User: What chemical problem does this site on the ThiamineS protein from Staphylothermus pose for a nanobody?

Target: MIKVMILPDRKTLIVDKKSIKAKKLLDLLGIDDPDSVALVINDRVIDLDREGENMIKERDKVLMIRQAIGG

Starting nanobody: QVQLVESGGGLVQTGGSLRLSCAASGRTDGIIIVGWFRQAPGKEREFVSSISFLGGGTFYANSVKGRFTISRDNAKNTVYLQMNSLKAEDTAVYYCAAYSLGGKSNDDDWAYNYWGQGTQVTVSS

Structure prediction before any mutation:
Amino acid sequence: MIKVMILPDRKTLIVDKKSIKAKKLLDLLGIDDPDSVALVINDRVIDLDREGENMIKERDKVLMIRQAIGG
Amino acid sequence: QVQLVESGGGLVQTGGSLRLSCAASGRTDGIIIVGWFRQAPGKEREFVSSISFLGGGTFYANSVKGRFTISRDNAKNTVYLQMNSLKAEDTAVYYCAAYSLGGKSNDDDWAYNYWGQGTQVTVSS
Repeated sequence: MIKVMILPDRKTLIVDKKSIKAKKLLDLLGIDDPDSVALVINDRVIDLDREGENMIKERDKVLMIRQAIGG
Repeated sequence: QVQLVESGGGLVQTGGSLRLSCAASGRTDGIIIVGWFRQAPGKEREFVSSISFLGGGTFYANSVKGRFTISRDNAKNTVYLQMNSLKAEDTAVYYCAAYSLGGKSNDDDWAYNYWGQGTQVTVSS
């Protein structure tokens, strides 16, 4: 299982997968606008345009940080 | 290493206002988000408000919306929580917390890796 921490409110979501592509994680979580979140994996901010094919695995530290609309 | 120091707590009457500060020092260039949490005696620590350093977005718990405002002063590495229309239910120790990239913090709270010592807010009638 892959654990995803949602900030700011520290909610944990469980993804019942052993691995998933970074861009597919957003699709699975129903995130239509990738600019609405920042994806941080193992203390690195992920650029989905360049790194969307990167595999997320069960032991990875996965944070998803909600972004405000209009920034 | 990041250190967070809260200040601005105190005793105030219902309906009053306080402004909390969270001053960050050390290696602050990796900070992604700062949040305020509070804990009343015998209760779980709860989310109050946050500000993202990635886009400036702000979030509030429903219980404080319209009364509390979070803001940031980049020049001073300080985050503020303006608390207006205070209620007895706001009585708690208020903590600031940060998630910073590259932090080697303990793994017990793998989201927010730095925490302040807390500042007491007491609202009396």

Model: It mixes greasy and charged groups. The target's strands expose Met5, Leu7, Leu63 and Ile65, a loop adds Pro8, and Lys3, Arg10, Asp43 and Lys61 lie among them. A binder has to cover the hydrocarbon without burying unpaired charges. Numbering is sequential along each chain, not an antibody scheme. All structures and outcomes here are computed, and none is confirmed by experiment.

User: With the starting nanobody as the working design, is S105T a gain, a loss or neutral?

Model: Neutral, by prediction. Ser105 in CDR3 has no stable partner, and threonine only grazes the target's Asp43 and Lys61. Serine stays.

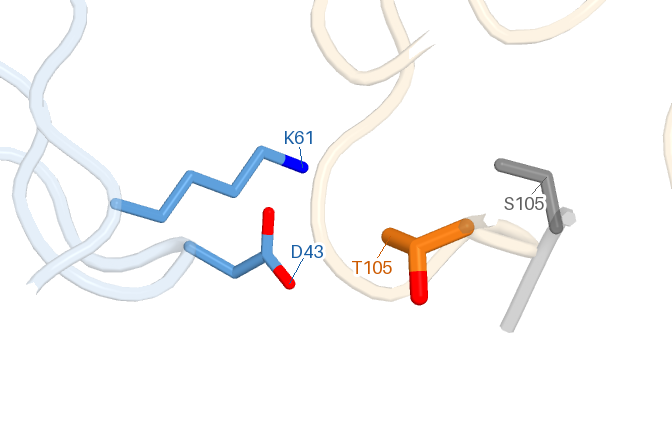
S105T beside the target's Asp43 and Lys61, with the old side chain gray, the new one orange and target residues blue. The close-ups each come from a single predicted structure, whose polar contacts are dashed; a bond that most other predictions lack is treated as absent in the text.

User: How does T58K alter the interaction?

Model: The modelled interaction is essentially unaltered. Thr58 in CDR2 just brushes the target's Ala68, and lysine finds no lasting partner for its charge. The change is not kept.

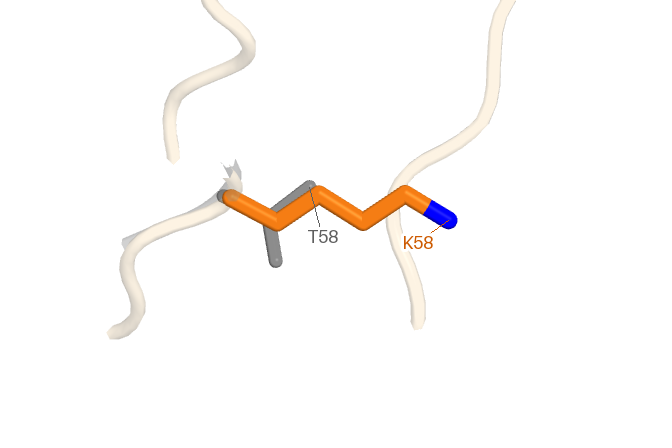
T58K, with no target residue near enough to draw.

User: Is G55A affinity-enhancing, affinity-reducing or affinity-neutral?

Model: Affinity-neutral, as computed. Glycine and alanine at this CDR2 position both skim the target's Gln67, so the methyl seems to add little. Glycine stays.

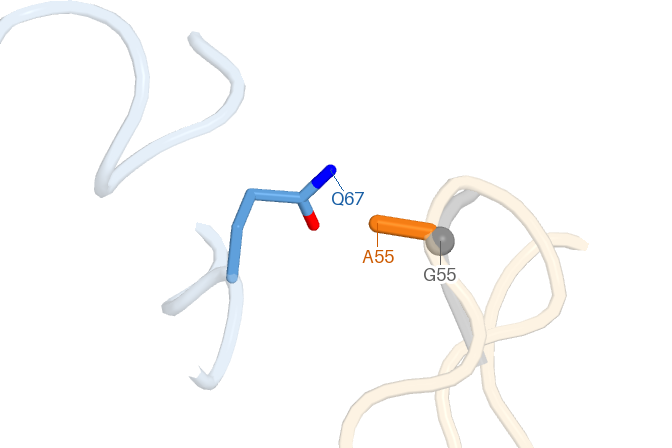
G55A near the target's Gln67.

User: I'm deciding whether to order S50I. Is it better or worse than the working design?

Model: Much worse in predicted binding. Ser50 in CDR2 sits against the target's Pro8, and the isoleucine mutant cannot be placed reliably. A larger, branched side chain probably has no room there.

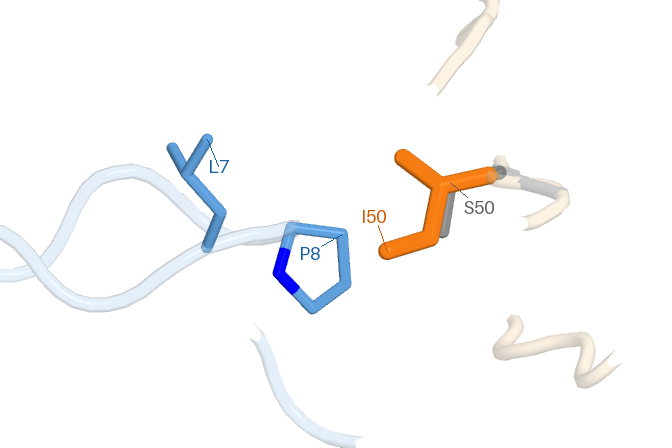
S50I laid onto the earlier design's pose, with the target's Leu7 and Pro8.

User: Does A111L improve binding?

Model: No, it makes predicted binding worse. Ala111 in CDR3 rests on the target's Met5 and Leu7, and with leucine the binding mode becomes uncertain. The neighbors are hydrophobic, but the space may suit only something small.

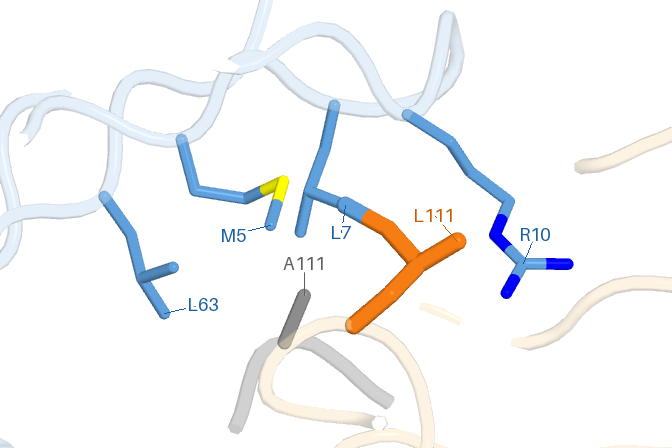
A111L among the target's Met5, Leu7, Arg10 and Leu63.

User: How would you label F53G?

Model: A predicted gain, and it becomes the working design. Neither residue at this CDR2 position holds a target contact, so the effect looks indirect. In CDR3, Tyr99 now reaches the target's Leu7 while Ala111 leaves it. The binder's Gly102 backbone gains a hydrogen bond to the target's Asp43, and its Ser105 gains one to Lys61. Removing the ring may let the loops settle differently.

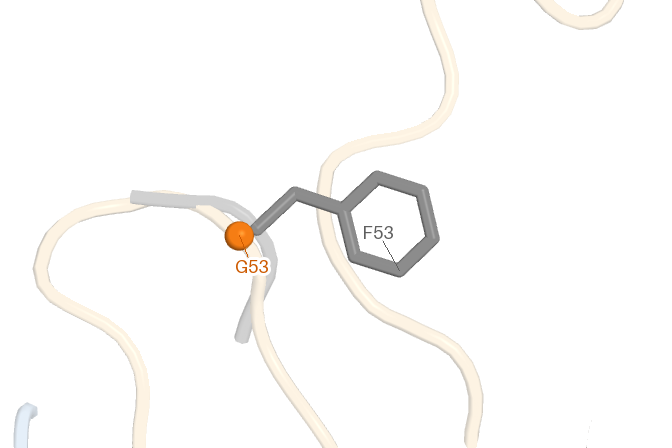
F53G, with no target residue within drawing range.

User: What does F59V do to the interaction?

Model: The computed interaction is diminished. Phe59 in CDR2 spans the target's Pro8, Arg66 and Gln67, whereas valine reaches only Pro8, and the binder's Tyr99 also slips off Leu7. The broad ring appears to cover surface that valine cannot, so it stays.

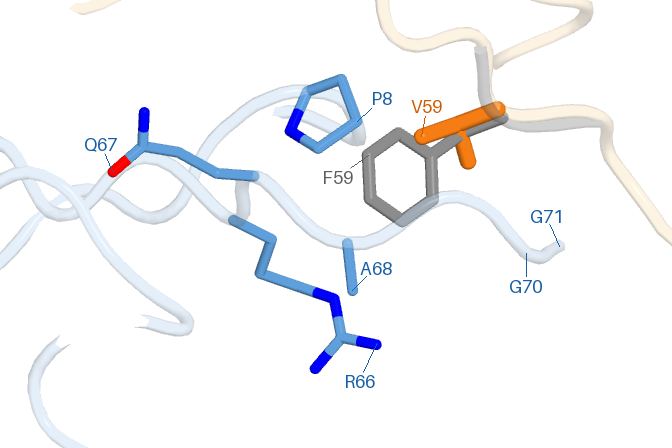
F59V with the target's Pro8, Arg66, Gln67 and Ala68.

User: Which category does S105G fall into?

Model: Strongly affinity-reducing, by prediction. Ser105 now hydrogen-bonds to the target's Lys61, and the glycine mutant has no dependable pose. Losing the hydroxyl, loosening the loop, or both could be responsible. Threonine, tolerated in the starting design, retains a hydroxyl and adds no flexibility.

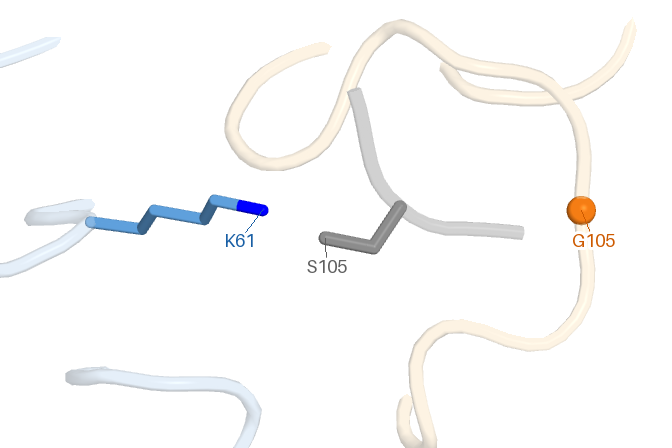
S105G laid onto the earlier design's pose, with the target's Lys61.

User: If I order Y112F, should I expect better or worse?

Model: Far worse; predicted binding drops sharply. Tyr112 in CDR3 lies against the target's Leu7, Pro8 and Arg10 and hydrogen-bonds to the Pro8 backbone. Phenylalanine yields no trustworthy complex. Since only the hydroxyl is removed, that bond is probably an anchor.

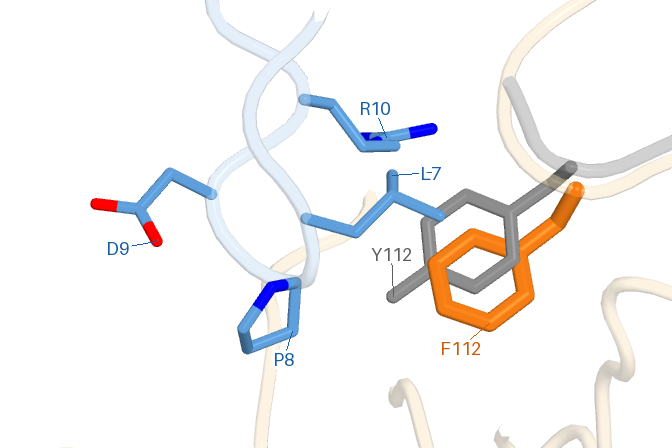
Y112F beside the target's Leu7, Pro8, Asp9 and Arg10.

User: Does D108L help binding?

Model: No, modelled binding is much worse. Asp108 in CDR3 hydrogen-bonds through its backbone to the target's Lys3, while leucine merely leans on that residue. The binder's Tyr99 and Ala111 gain hydrophobic contacts, but its Leu101, Gly102 and Asp107 lose their hold on the target's Val45, Asp43 and Lys61, respectively. Aspartate may help shape the loop.

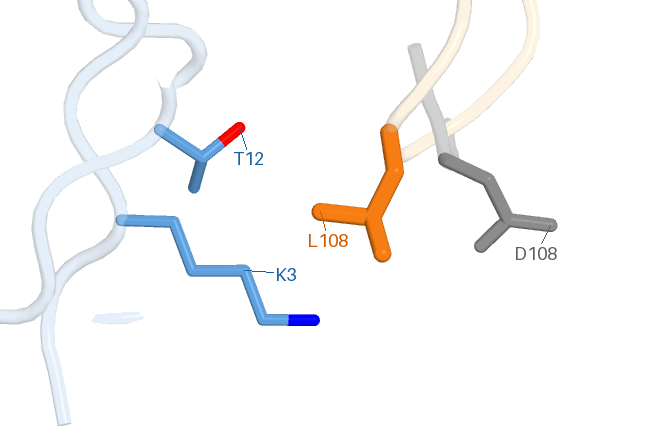
D108L near the target's Lys3 and Thr12.

User: Gain, loss or neutral for L54F?

Model: Neutral in the prediction. The backbone of Leu54 in CDR2 hydrogen-bonds to the target's Gln67. Phenylalanine loses that bond, while the binder's Ala111 regains the target's Leu7. The bond seems dispensable, but leucine stays.

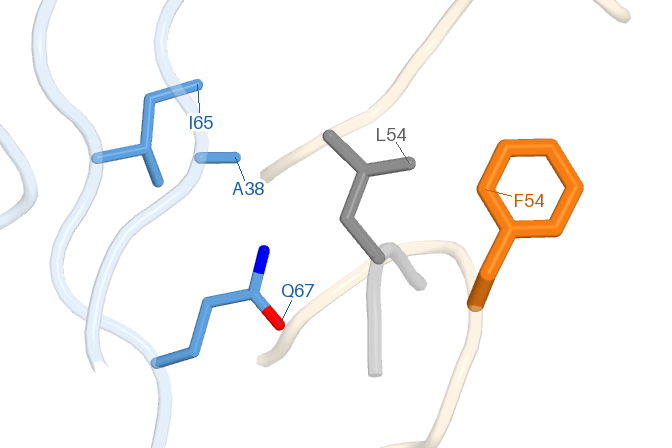
L54F with the target's Ala38, Ile65 and Gln67.

User: How does Y112W affect the interaction?

Model: The predicted interaction is greatly diminished. Tyrosine's fit against the target's Leu7, Pro8 and Arg10 gives way to an unresolved pose. Tryptophan can donate a hydrogen bond, but its bulkier ring probably cannot aim one at the Pro8 backbone.

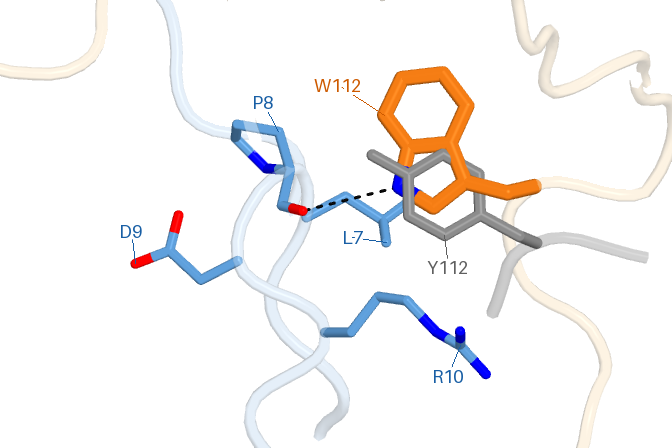
Y112W beside the target's Leu7, Pro8, Asp9 and Arg10.

User: How would you categorise G102D?

Model: Affinity-reducing, as modelled. The Gly102 backbone bond to the target's Asp43 disappears and the pose shifts. The binder's Phe47, Asp107 and Asp108 also let go of the target's Asp9, Lys61 and Lys3, respectively. A side chain may disturb this turn, and a carboxylate near Asp43 could add repulsion.

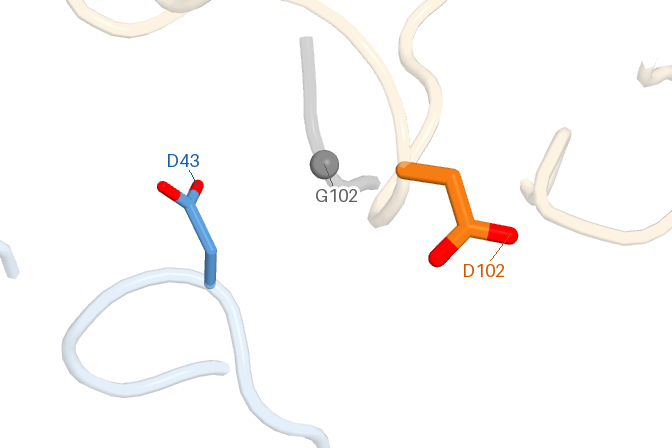
G102D near the target's Asp43.

User: Would D108P be a better or worse order than the working design?

Model: Far worse in computed binding. Proline hardly reaches the target's Lys3, and the backbone bond is gone. The binder's Asp107 switches its salt bridge from the target's Lys61 to Arg10, and Asp109 picks up Met5, while Ser105 loses Lys61 and Leu101 loses Val45. As with leucine, replacing Asp108 seems to rearrange CDR3.

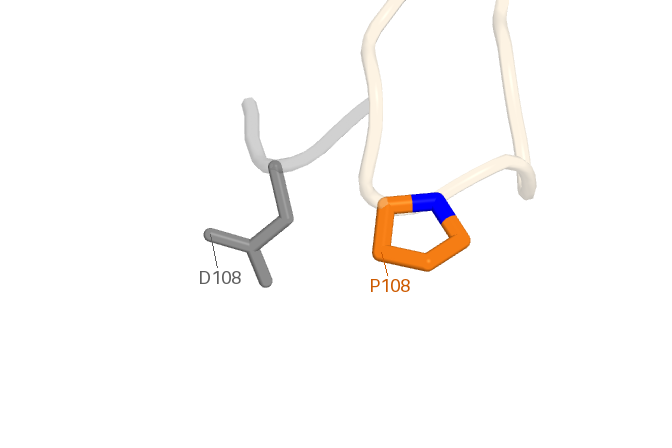
D108P with the old binder laid onto the new pose and no target residue close enough to draw.

User: Does Y99L improve binding?

Model: No, predicted binding is far worse. Tyr99 touches the target's Leu7 and Leu63 and hydrogen-bonds to Asp43; leucine keeps only Leu63. The binder's Gly102 also loses Asp43, Leu101 loses Val45, and Ile33 trades Pro8 for Ile65, though Ala111 regains Leu7. A plain hydrocarbon probably leaves the target's carboxylate unsatisfied.

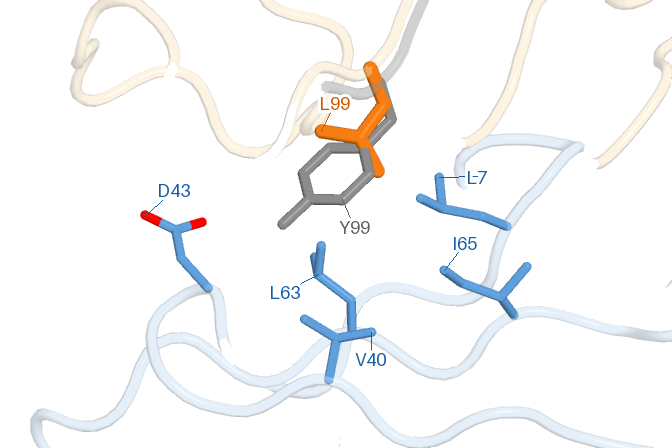
Y99L among the target's Leu7, Val40, Asp43, Leu63 and Ile65.

User: What label does G102P get?

Model: A predicted loss. Proline lacks the backbone NH that glycine offers the target's Asp43. The binder's Tyr99 gains the target's Ile65, but Leu101 leaves Val45. Both replacements break the Asp43 bond, suggesting that glycine best allows its geometry.

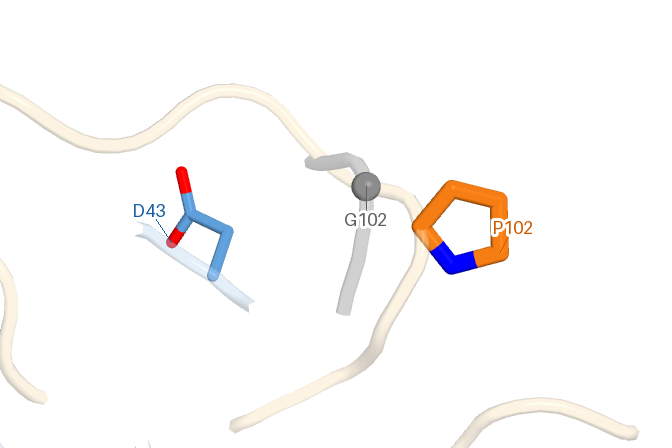
G102P near the target's Asp43.

User: How does Y99H alter the interaction?

Model: The modelled interaction is greatly enhanced, and this mutant becomes the working design. Histidine keeps the hydrogen bond to the target's Asp43 and the contact with Leu63, but gives up Leu7. The binder's Ala111 now meets the target's Arg10. A compact polar ring may serve Asp43 with less crowding, though the contacts alone do not explain so large a gain.

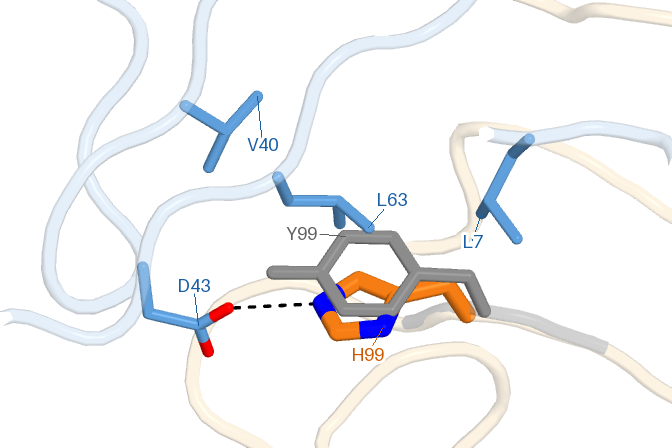
Y99H among the target's Leu7, Val40, Asp43 and Leu63.

User: Is Y112G affinity-enhancing, affinity-reducing or affinity-neutral?

Model: Strongly affinity-reducing, by computation. Glycine removes both the ring covering the target's Leu7, Pro8 and Arg10 and the hydroxyl bonded to the Pro8 backbone, and no convincing pose emerges. All three replacements suggest a need for tyrosine's exact shape and donor.

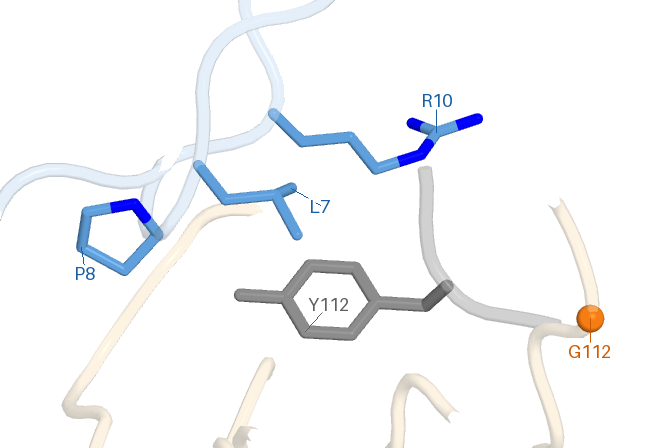
Y112G laid onto the earlier design's pose, with the target's Leu7, Pro8 and Arg10.

User: And if I order N106L, is that better or worse?

Model: Much worse in predicted binding. Asn106 in CDR3 only grazes the target's Lys61, and leucine makes no lasting contact. Yet the binder's His99 loses its bond to the target's Asp43, Asp107 loses its salt bridge to Lys61, and Ala111 moves from Arg10 to Leu7. Asparagine probably supports the loop's shape, and it stays.

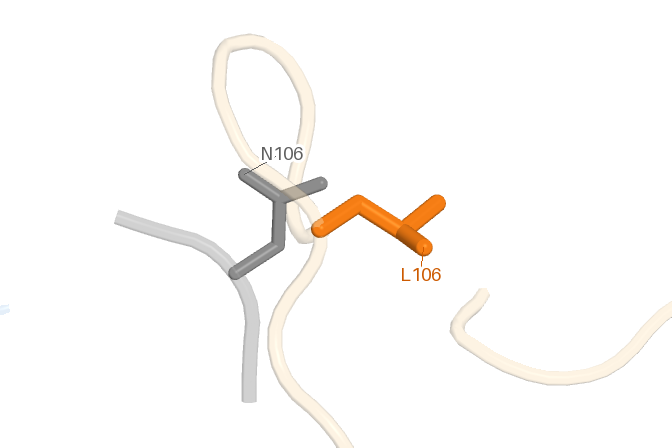
N106L, with no target residue near enough to show.

User: Which design is best overall?

Model: The one carrying F53G and Y99H. It has a confidently modelled interface and is predicted to bind far better than the start.

Final nanobody: QVQLVESGGGLVQTGGSLRLSCAASGRTDGIIIVGWFRQAPGKEREFVSSISGLGGGTFYANSVKGRFTISRDNAKNTVYLQMNSLKAEDTAVYYCAAHSLGGKSNDDDWAYNYWGQGTQVTVSS

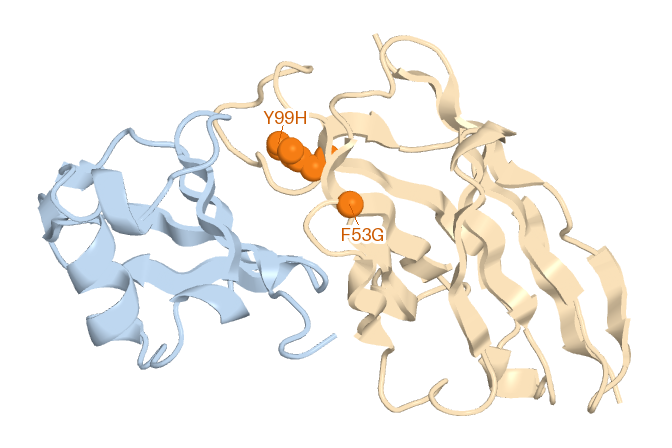
The whole final complex, with the target pale blue, the binder pale orange and the changed positions as orange spheres.

User: So what does this target want from a binder?

Model: The predictions favor close coverage of the target's Leu7 and Pro8, with the binder's Tyr112 supplying a ring and a hydroxyl, Phe59 a broad aromatic face, and Ser50 and Ala111 small side chains. Ile33, Phe47 and Trp110 also pack against the target, though no mutant tests them.

They also favor polar partners for the target's charges: the binder's His99 and Gly102 backbone for Asp43, Ser105 and Asp107 for Lys61, the Asp108 backbone for Lys3, and Asp109 for Arg10. Glycine is preferred to phenylalanine at binder position 53, while the changes at 54, 55 and 58 make little difference.

What they disfavor is extra bulk at binder positions 50 and 111, a small side chain at 59, replacing Tyr112 or Gly102, glycine at 105, proline at 108, and leucine at 99, 106 or 108. Even a CDR3 residue that hardly meets the target may be holding the others in place.